The target was a DUF982 domain-containing protein from Chelativorans: MKEKRWSEKVSVQGEGDIIFDIVSVRQAAEFLILHWPEAHSGSWKHVHAQTACLDVLEGKRDAEDARRAFLEAAEEAGILSS

The starting antibody Fv, numbered sequentially along each chain, was: VH: QVQLVQSGAEVKKPGSSVKVSCKASGYSISSLMIHWVRQAPGQGLEWMGWISAGPDSTQYNEKFKGRVTITADKSTSTAYMELSSLRSEDTAVYYCARLRGYNGYWGQGTTVTVSS VL: DIQMTQSPSSLSASVGDRVTITCKASQNIYDLLAWYQQKPGKAPKSLISSASTLQSGVPSRFSGSGSGTDFTLTISSLQPEDFATYFCQQVLTYPYTFGQGTKVEIK

Co-folded model of the target and the binder:
């Protein structure tokens, strides 16, 4: 379906120190739901980022809002790779 | 090596409550997200909610909201699911599960029977 | 709630058969679908995440495909230990609903 690409990639560290380059809201939603660090799963920022991504995919919100929410959640979880 | 070990079977009367435990072996519960899923006899699986003890947050299936409370005790690495105001249709096997990436694990299940 | 509909509800097959089970979502769930295997009296076992990613220790005869609303679990050559009930689950949004199950029986 729609990717809903955002302006600049966000690089995050997954399991096994694998780096994921997230370039779209769809990719972000997938990472938030399936690959998030378990110790930070369900935090307010994690849930907020998931909600923001879903709102964008439904056409209710700007992709850059979801990117910002994703960055804040990733920073909290300590997985930003930049 | 990671295992989820649940408390034993329970027989309950309508209107009472049940509290099922789920002990995470080899891990602190603070590093896990634990889901609760139930299965009535001869039926499919039904997601009840999750707890993430690290951020101290929960999410519930609205169907059970108001009757279910999911908690965790970090000192014993144990999650709990309490279901109140029990009815006969709550008779089921209750599972806790760690549903993560490539490493999904399920507890052995706890049979709860609600009968007069 | 997102409805998950499996087909068929049950099937009979012989060892060595190729088995295909489908799962349909009531709305787009992208690839946010998991598959589980359950044997009688046992807890479910996770098979596949993200529509197509095999869980650790799952035999390669299991494969998953699909995205959007239509998903398929395939067992390329059925083995005696594969007789079980299979469930799909969407993990896009709460509640994380399951399909009703597909029972695979010996012919």
């Amino acid at each position: 379906m729609k990717e809903k690409r955002w302006s600049e990639k966000v690089s995050v560290q997954g399991e096994g120190d694998i780096i994921f380059d997230i370039v779209s809201v769809r990719q972000a939603a997938e990472f938030l739901i399936l690959h998030w660090p378990e110790a930070h799963s369900g935090s307010w920022k994690h849930v907020h980022a998931q909600t923001a991504c879903l709102d964008v995919l439904e056409g209710k919100r700007d992709a850059e809002d979801a990117r910002r929410a994703f960055l804040e959640a990733a920073e909290e979880a300590g997985i930003l790779s930049s | 090596q990671v295992q989820l070990v649940q408390s034993g079977a329970e027989v309950k009367k309508p209107g009472s409550s049940v509290k099922v435990s789920c002990k995470a072996s080899g891990y602190s519960i603070s590093s896990l997200m634990i889901h609760w899923v139930r299965q009535a006899p001869g039926q499919g699986l039904e997601w009840m909610g999750w707890i993430s003890a690290g951020p101290d947050s929960t999410q519930y299936n609205e169907k059970f909201k108001g009757r279910v409370t999911i908690t965790a005790d970090k000192s014993t690495s144990t999650a709990y699911m309490e279901l109140s105001s029990l009815r006969s249709e709550d008779t089921a096997v209750y599972y806790c599960a760690r549903l993560r990436g490539y490493n999904g694990y399920w507890g052995q299940g706890t049979t709860v029977t609600v009968s007069s | 709630d997102i409805q998950m509909t499996q087909s068929p509800s049950s099937l009979s097959a012989s060892v060595g058969d190729r088995v295909t089970i489908t799962c349909k979502a009531s709305q787009n769930i992208y690839d946010l679908l998991a598959w589980y295997q359950q044997k009688p009296g046992k807890a479910p076992k996770s098979l596949i995440s993200s529509a197509s990613t095999l869980q650790s220790g799952v035999p390669s005869r299991f494969s998953g495909s699909g995205s959007g609303t239509d998903f398929t679990l395939t067992i390329s050559s059925l083995q005696p230990e594969d007789f079980a009930t299979y469930f799909c689950q969407q993990v896009l949004t709460y509640p994380y609903t399951f399909g009703q199950g597909t029972k695979v029986e010996i012919k």

The heavy chain faced the target's Glu38–Ser43 loop and nearby Glu15, while the light chain lay against helices bearing Glu30, Ile33, Leu34, Leu54 and Leu57. All structures and effects here came from computation, with nothing measured in a lab. Each mutant was compared with the parent, the best design up to then.

## Mutant 1

Heavy-chain Arg100→Tyr + Tyr102→Phe came with light-chain Asn28→Leu. Arg100 had formed salt bridges with target Glu15 and Glu38, Tyr102 grazed Glu15, and Asn28 had no steady contact. The predicted effect was strongly negative. No reliable pose emerged, plausibly because tyrosine could not replace arginine's charge.

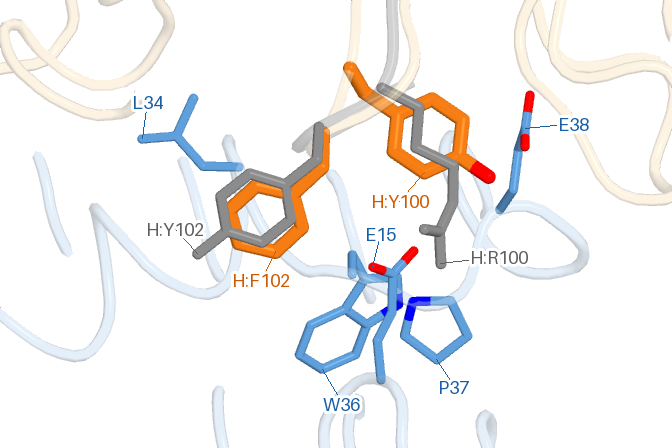
Heavy-chain Arg100→Tyr + Tyr102→Phe overlaid near target Glu15 and Glu38, with old side chains gray, new ones orange and target residues blue. Each close-up shows one of several predicted models, with close polar atoms joined by dashes; the text follows the consensus of the predictions, so the two can differ.

## Mutant 2

Heavy-chain Ser31→Asn + Arg98→Asn accompanied light-chain Leu32→Val. Ser31 had brushed target Glu38 and Ala39, Arg98 paired with Glu38, and Leu32 rested on Ile33 and Leu34. This was predicted to weaken binding. The pose was uncertain, but losing a salt bridge and shortening a hydrophobic side chain could both have contributed.

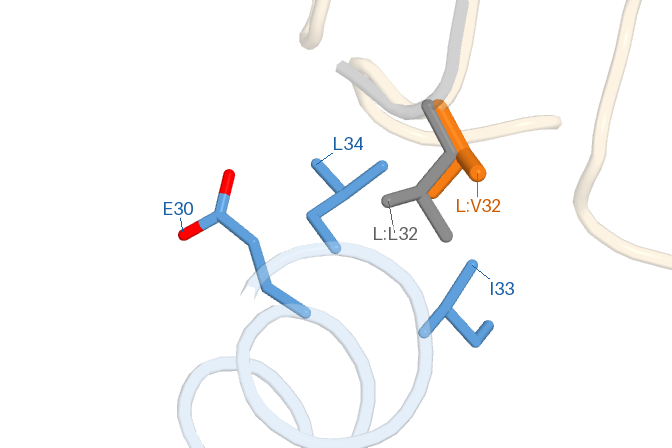
Light-chain Leu32→Val overlaid beside target Glu30, Ile33 and Leu34.

## Mutant 3

In heavy-chain Ser52→Tyr + Tyr102→Phe, the serine had hydrogen-bonded to target Ser41's backbone and the tyrosine skimmed Glu15. The pair was computed to be highly unfavorable. No dependable pose resulted; a ring at 52 may have crowded the target loop.

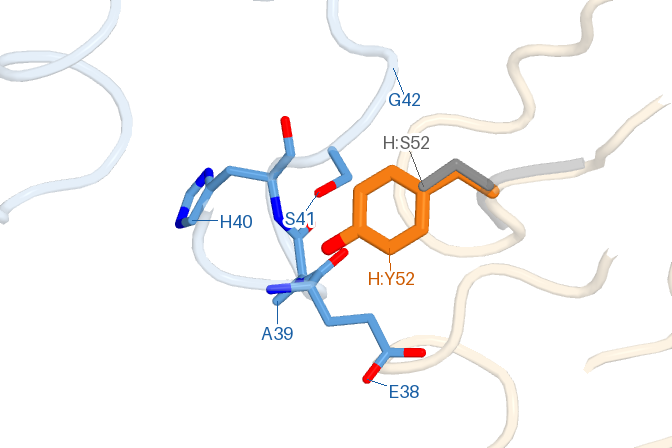
Heavy-chain Ser52→Tyr overlaid against target Glu38–Gly42.

## Mutant 4

The mutations were heavy-chain Met33→Leu + Pro55→Asn + Ser57→Asn. Met33 had contacted target Ser41 and Glu38, Pro55 leaned on His40 and Ser43, and Ser57 bonded to Gly42's backbone. They were predicted to strengthen binding, and this became the parent.

Asn55 hydrogen-bonded to the target backbone at Ala39 and Ser41, and Asn57 at Ser41 and Gly42. Leu33 kept a backbone bond to Glu38 and packed against it, while heavy-chain Ser52 switched to Glu38's backbone. The amides probably suited the loop's exposed peptide groups, though no mutation was tested alone.

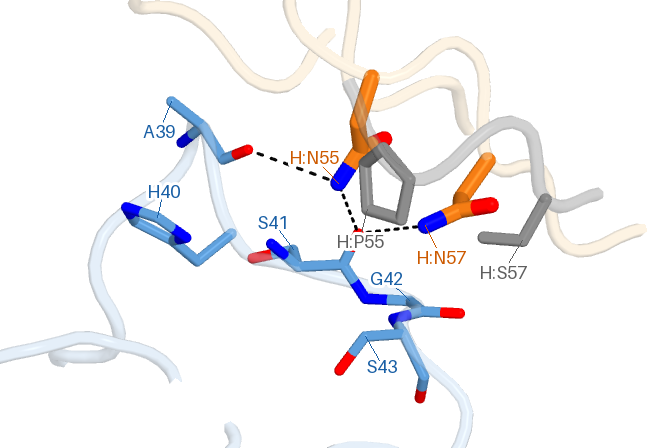
Heavy-chain Pro55→Asn + Ser57→Asn along target Ala39–Ser43.

## Mutant 5

Heavy-chain Ser30→Thr joined light-chain Ser50→Asp + Thr93→Ser. Ser50 had hydrogen-bonded to target Glu30, while Ser30 and Thr93 only grazed Ala39 and Leu54, respectively. Predicted binding weakened sharply. Without a trustworthy pose, repulsion between Asp50 and Glu30 was only a suspect.

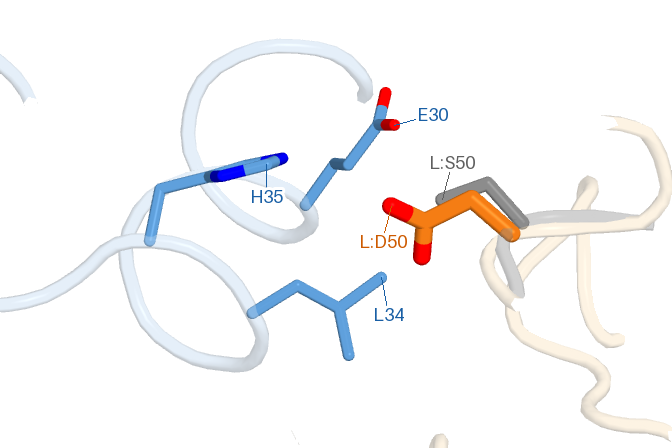
Light-chain Ser50→Asp overlaid near target Glu30, Leu34 and His35.

## Mutant 6

Heavy-chain Ser30→Phe + Asn55→Thr replaced a faint contact with target Ala39 and the amide bonded to Ala39 and Ser41. The computed result was very unfavorable, with no settled pose. Threonine may have been too short for those bonds, or phenylalanine too bulky.

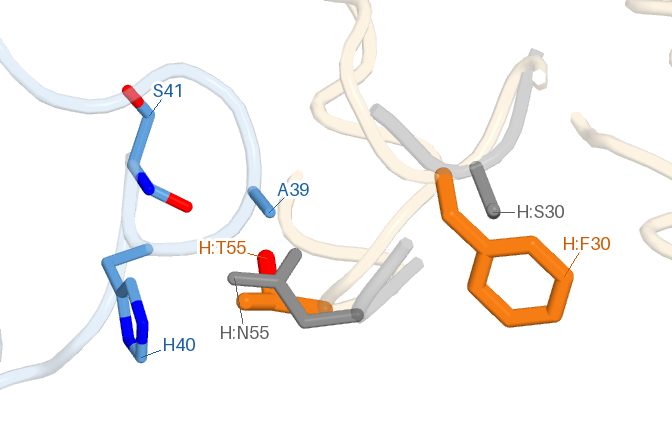
Heavy-chain Asn55→Thr + Ser30→Phe overlaid beside target Ala39, His40 and Ser41.

## Mutant 7

Heavy-chain Leu32→Ile + Arg100→Ser came with light-chain Ser50→Ala. Leu32 had scarcely reached target Glu38, Arg100 engaged Glu15, Glu38, His35 and Trp36, and Ser50 bonded to Glu30. A large negative effect was predicted. The pose was unresolved, perhaps because polar contacts were stripped from both chains.

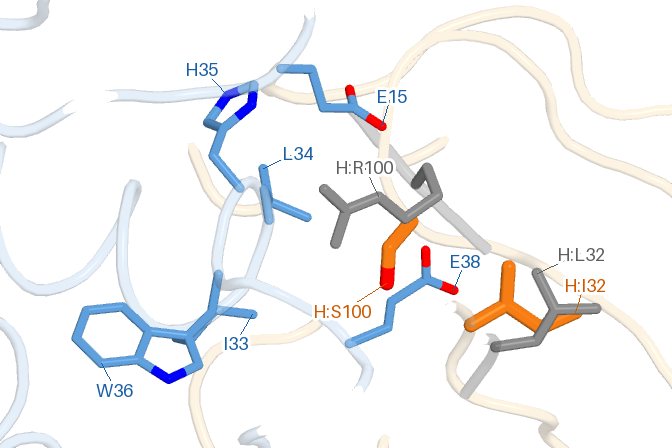
Heavy-chain Arg100→Ser + Leu32→Ile overlaid near target Glu15, His35, Trp36 and Glu38.

## Mutant 8

Next came light-chain Tyr30→Val + Asp31→Ser. Tyr30 had contacted target Met1, Arg26 and Leu57, while Asp31 formed a salt bridge with Arg26 but sat close to Glu30. The pair was predicted to strengthen binding greatly and was carried forward.

Val30 still touched Arg26 and Leu57, Ser31 hydrogen-bonded to Glu30, and light-chain Leu32 gained Ala29. Relieving the repulsion between acids may have outweighed the lost salt bridge, although the smaller valine could also have helped.

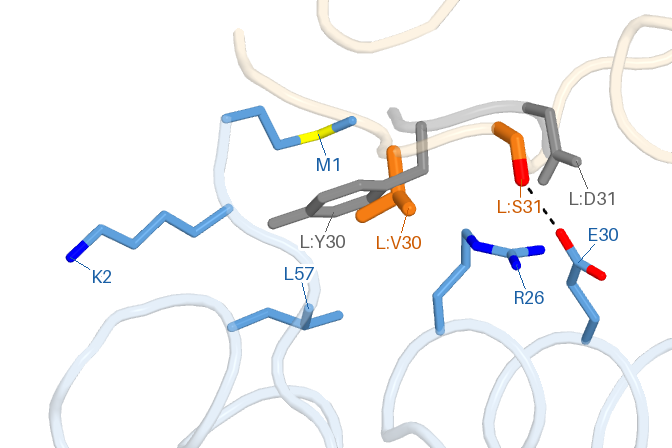
Light-chain Tyr30→Val + Asp31→Ser near target Met1, Arg26, Glu30 and Leu57.

## Mutant 9

Heavy-chain Gly101→Ala was paired with light-chain Leu92→Ile. Gly101 had shared a backbone hydrogen bond with target Leu34, and Leu92 rested on Leu54. The predicted effect was neutral, so the parent stayed. Ala101 packed against His35 instead and Ile92 kept Leu54, suggesting an even trade.

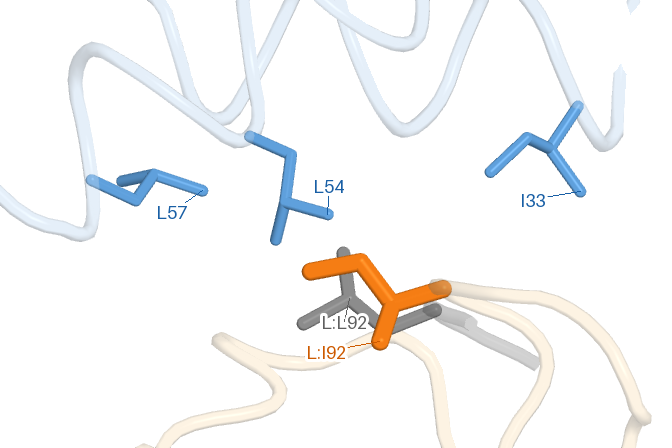
Light-chain Leu92→Ile beside target Ile33, Leu54 and Leu57.

## Mutant 10

Heavy-chain Arg100→Leu + Tyr102→Phe accompanied light-chain Leu92→Val. Arg100 had held both target glutamates, 15 and 38, and the His35–Trp36 backbone; Tyr102 touched Phe20 and His35, and Leu92 touched Leu54. The combination was computed to be strongly unfavorable. Phe102 and Val92 kept their partners, but Leu100 merely packed against Leu34, pointing to arginine's lost polar network.

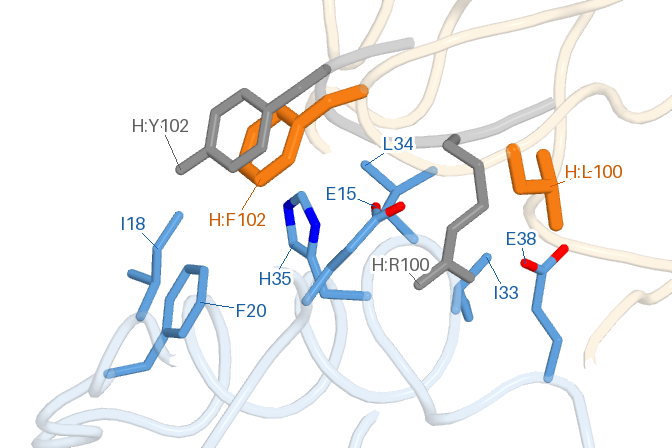
Heavy-chain Arg100→Leu + Tyr102→Phe near target Glu15, Phe20, Leu34, His35 and Glu38.

## Mutant 11

Heavy-chain Asn55→Asp + Arg100→Asp joined light-chain Val91→Ile. Asn55 had bonded to the target loop's backbone, Arg100 bridged Glu15 and Glu38, and Val91 touched Ile33. Binding was predicted to weaken severely. No credible pose formed. Asp100 probably repelled the glutamates, and Asp55 lacked the amide's hydrogen-bond donor.

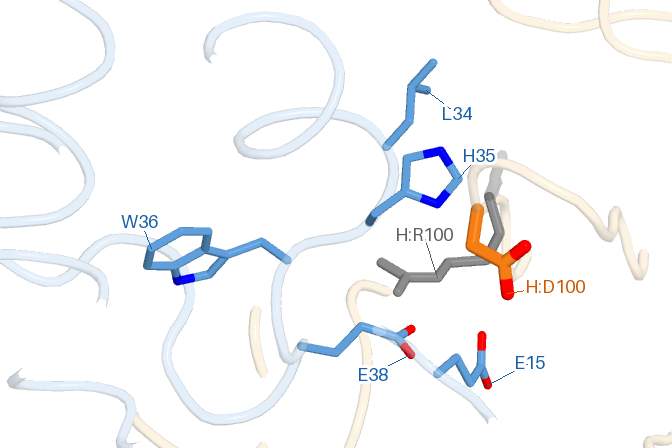
Heavy-chain Arg100→Asp overlaid near target Glu15, His35 and Glu38.

## Mutant 12

This mutant carried heavy-chain Leu32→Arg + Asn57→His + Arg98→Ser. Leu32 had brushed target Glu38, Asn57 bonded to Ser41 and Gly42, and Arg98 paired with Glu15 and Glu38. The predicted effect was markedly negative. Ser98 made no steady contact, His57 lost the Ser41 bond, and Arg32 hardly reached Glu38, so the relocated charge apparently could not compensate.

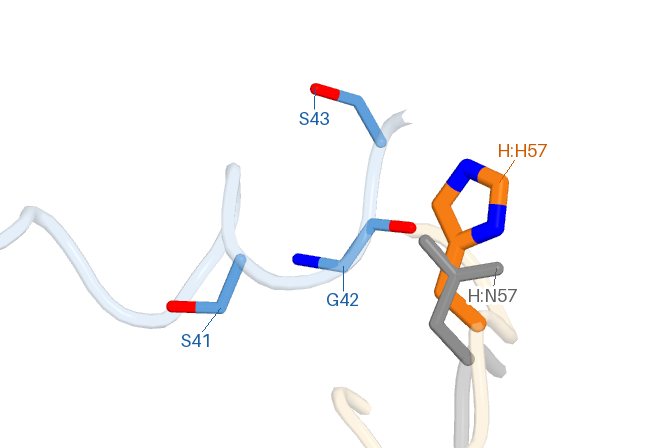
Heavy-chain Asn57→His beside target Ser41, Gly42 and Ser43.

## Mutant 13

Heavy-chain Ser31→Gly came with light-chain Val91→Ile + Leu92→Ile. Ser31 had skimmed target Glu38 and Ala39, while Val91 and Leu92 touched Ile33 and Leu54, respectively. The set was computed to be favorable and became the parent.

Gly31 formed a backbone hydrogen bond with Ala39, and both isoleucines kept their partners. Light-chain Gln27 gained a bond to target Glu58, though heavy-chain Arg98 lost Glu15. Ile92 had appeared in a neutral mutant, so glycine's flexibility or fuller packing at 91 seemed likelier causes.

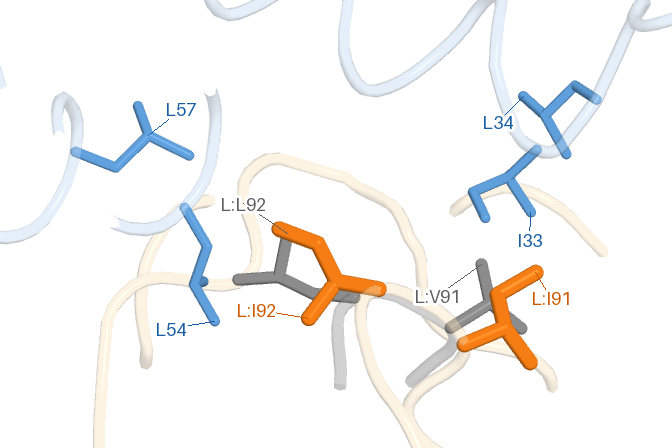
Light-chain Leu92→Ile + Val91→Ile against target Ile33, Leu34, Leu54 and Leu57.

## Mutant 14

In heavy-chain Gly54→Ala + Asn55→Met + Asn57→Leu, the glycine had grazed target Ala39 and both asparagines bonded to the loop's backbone. This was predicted to weaken binding substantially. Ala54 touched Ala39, Met55 touched Ala39, His40 and Ser43, and Leu57 touched Ser43. Nonpolar packing seemed a poor substitute for the hydrogen bonds.

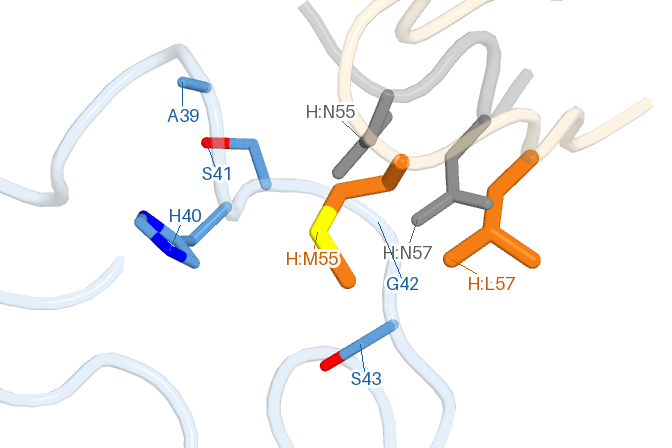
Heavy-chain Asn55→Met + Asn57→Leu along target Ala39–Ser43.

## Mutant 15

Heavy-chain Leu99→Arg and light-chain Gln55→Tyr replaced residues with no steady target contact. The predicted effect was negative. Tyr55 stayed out of contact, while Arg99 bonded to target Leu34's backbone and heavy-chain Arg100 lost its backbone bonds to Leu34 and Trp36. The new arginine may have displaced its neighbor.

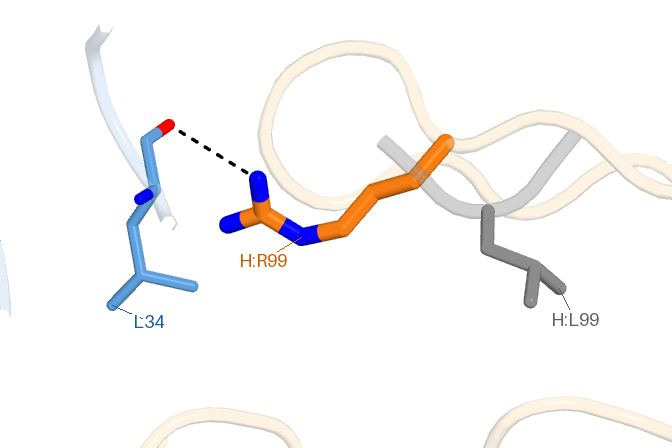
Heavy-chain Leu99→Arg beside target Leu34.

## What the target wanted

Mutant 13, which also carried the mutations of mutants 4 and 8, was best overall, with a confidently modelled interface and much stronger predicted binding than the start: VH: QVQLVQSGAEVKKPGSSVKVSCKASGYSISGLLIHWVRQAPGQGLEWMGWISAGNDNTQYNEKFKGRVTITADKSTSTAYMELSSLRSEDTAVYYCARLRGYNGYWGQGTTVTVSS VL: DIQMTQSPSSLSASVGDRVTITCKASQNIVSLLAWYQQKPGKAPKSLISSASTLQSGVPSRFSGSGSGTDFTLTISSLQPEDFATYFCQQIITYPYTFGQGTKVEIK

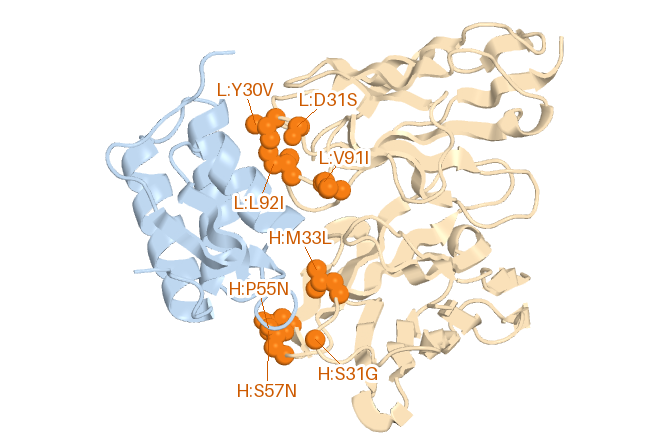
The final complex, with the target pale blue, the binder pale orange and side chains differing from the start as orange spheres.

On the heavy chain, the predictions favored Arg98 and Arg100 facing the target's acidic Glu38 and Glu15. Along the target loop, they favored backbone hydrogen bonding through Gly31, Leu33, Ser52, Asn55 and Asn57, with Trp50 packed alongside.

On the light chain, they favored aliphatic Val30, Leu32, Ile91 and Ile92 against target Leu57, Leu34, Ile33 and Leu54, and neutral serine at 31 beside Glu30.

Since mutations always came in groups, the warnings remained inferences. The predictions argued against replacing either heavy-chain arginine, putting acids near target glutamates, crowding heavy-chain 52, or trading the loop-facing asparagines for nonpolar side chains.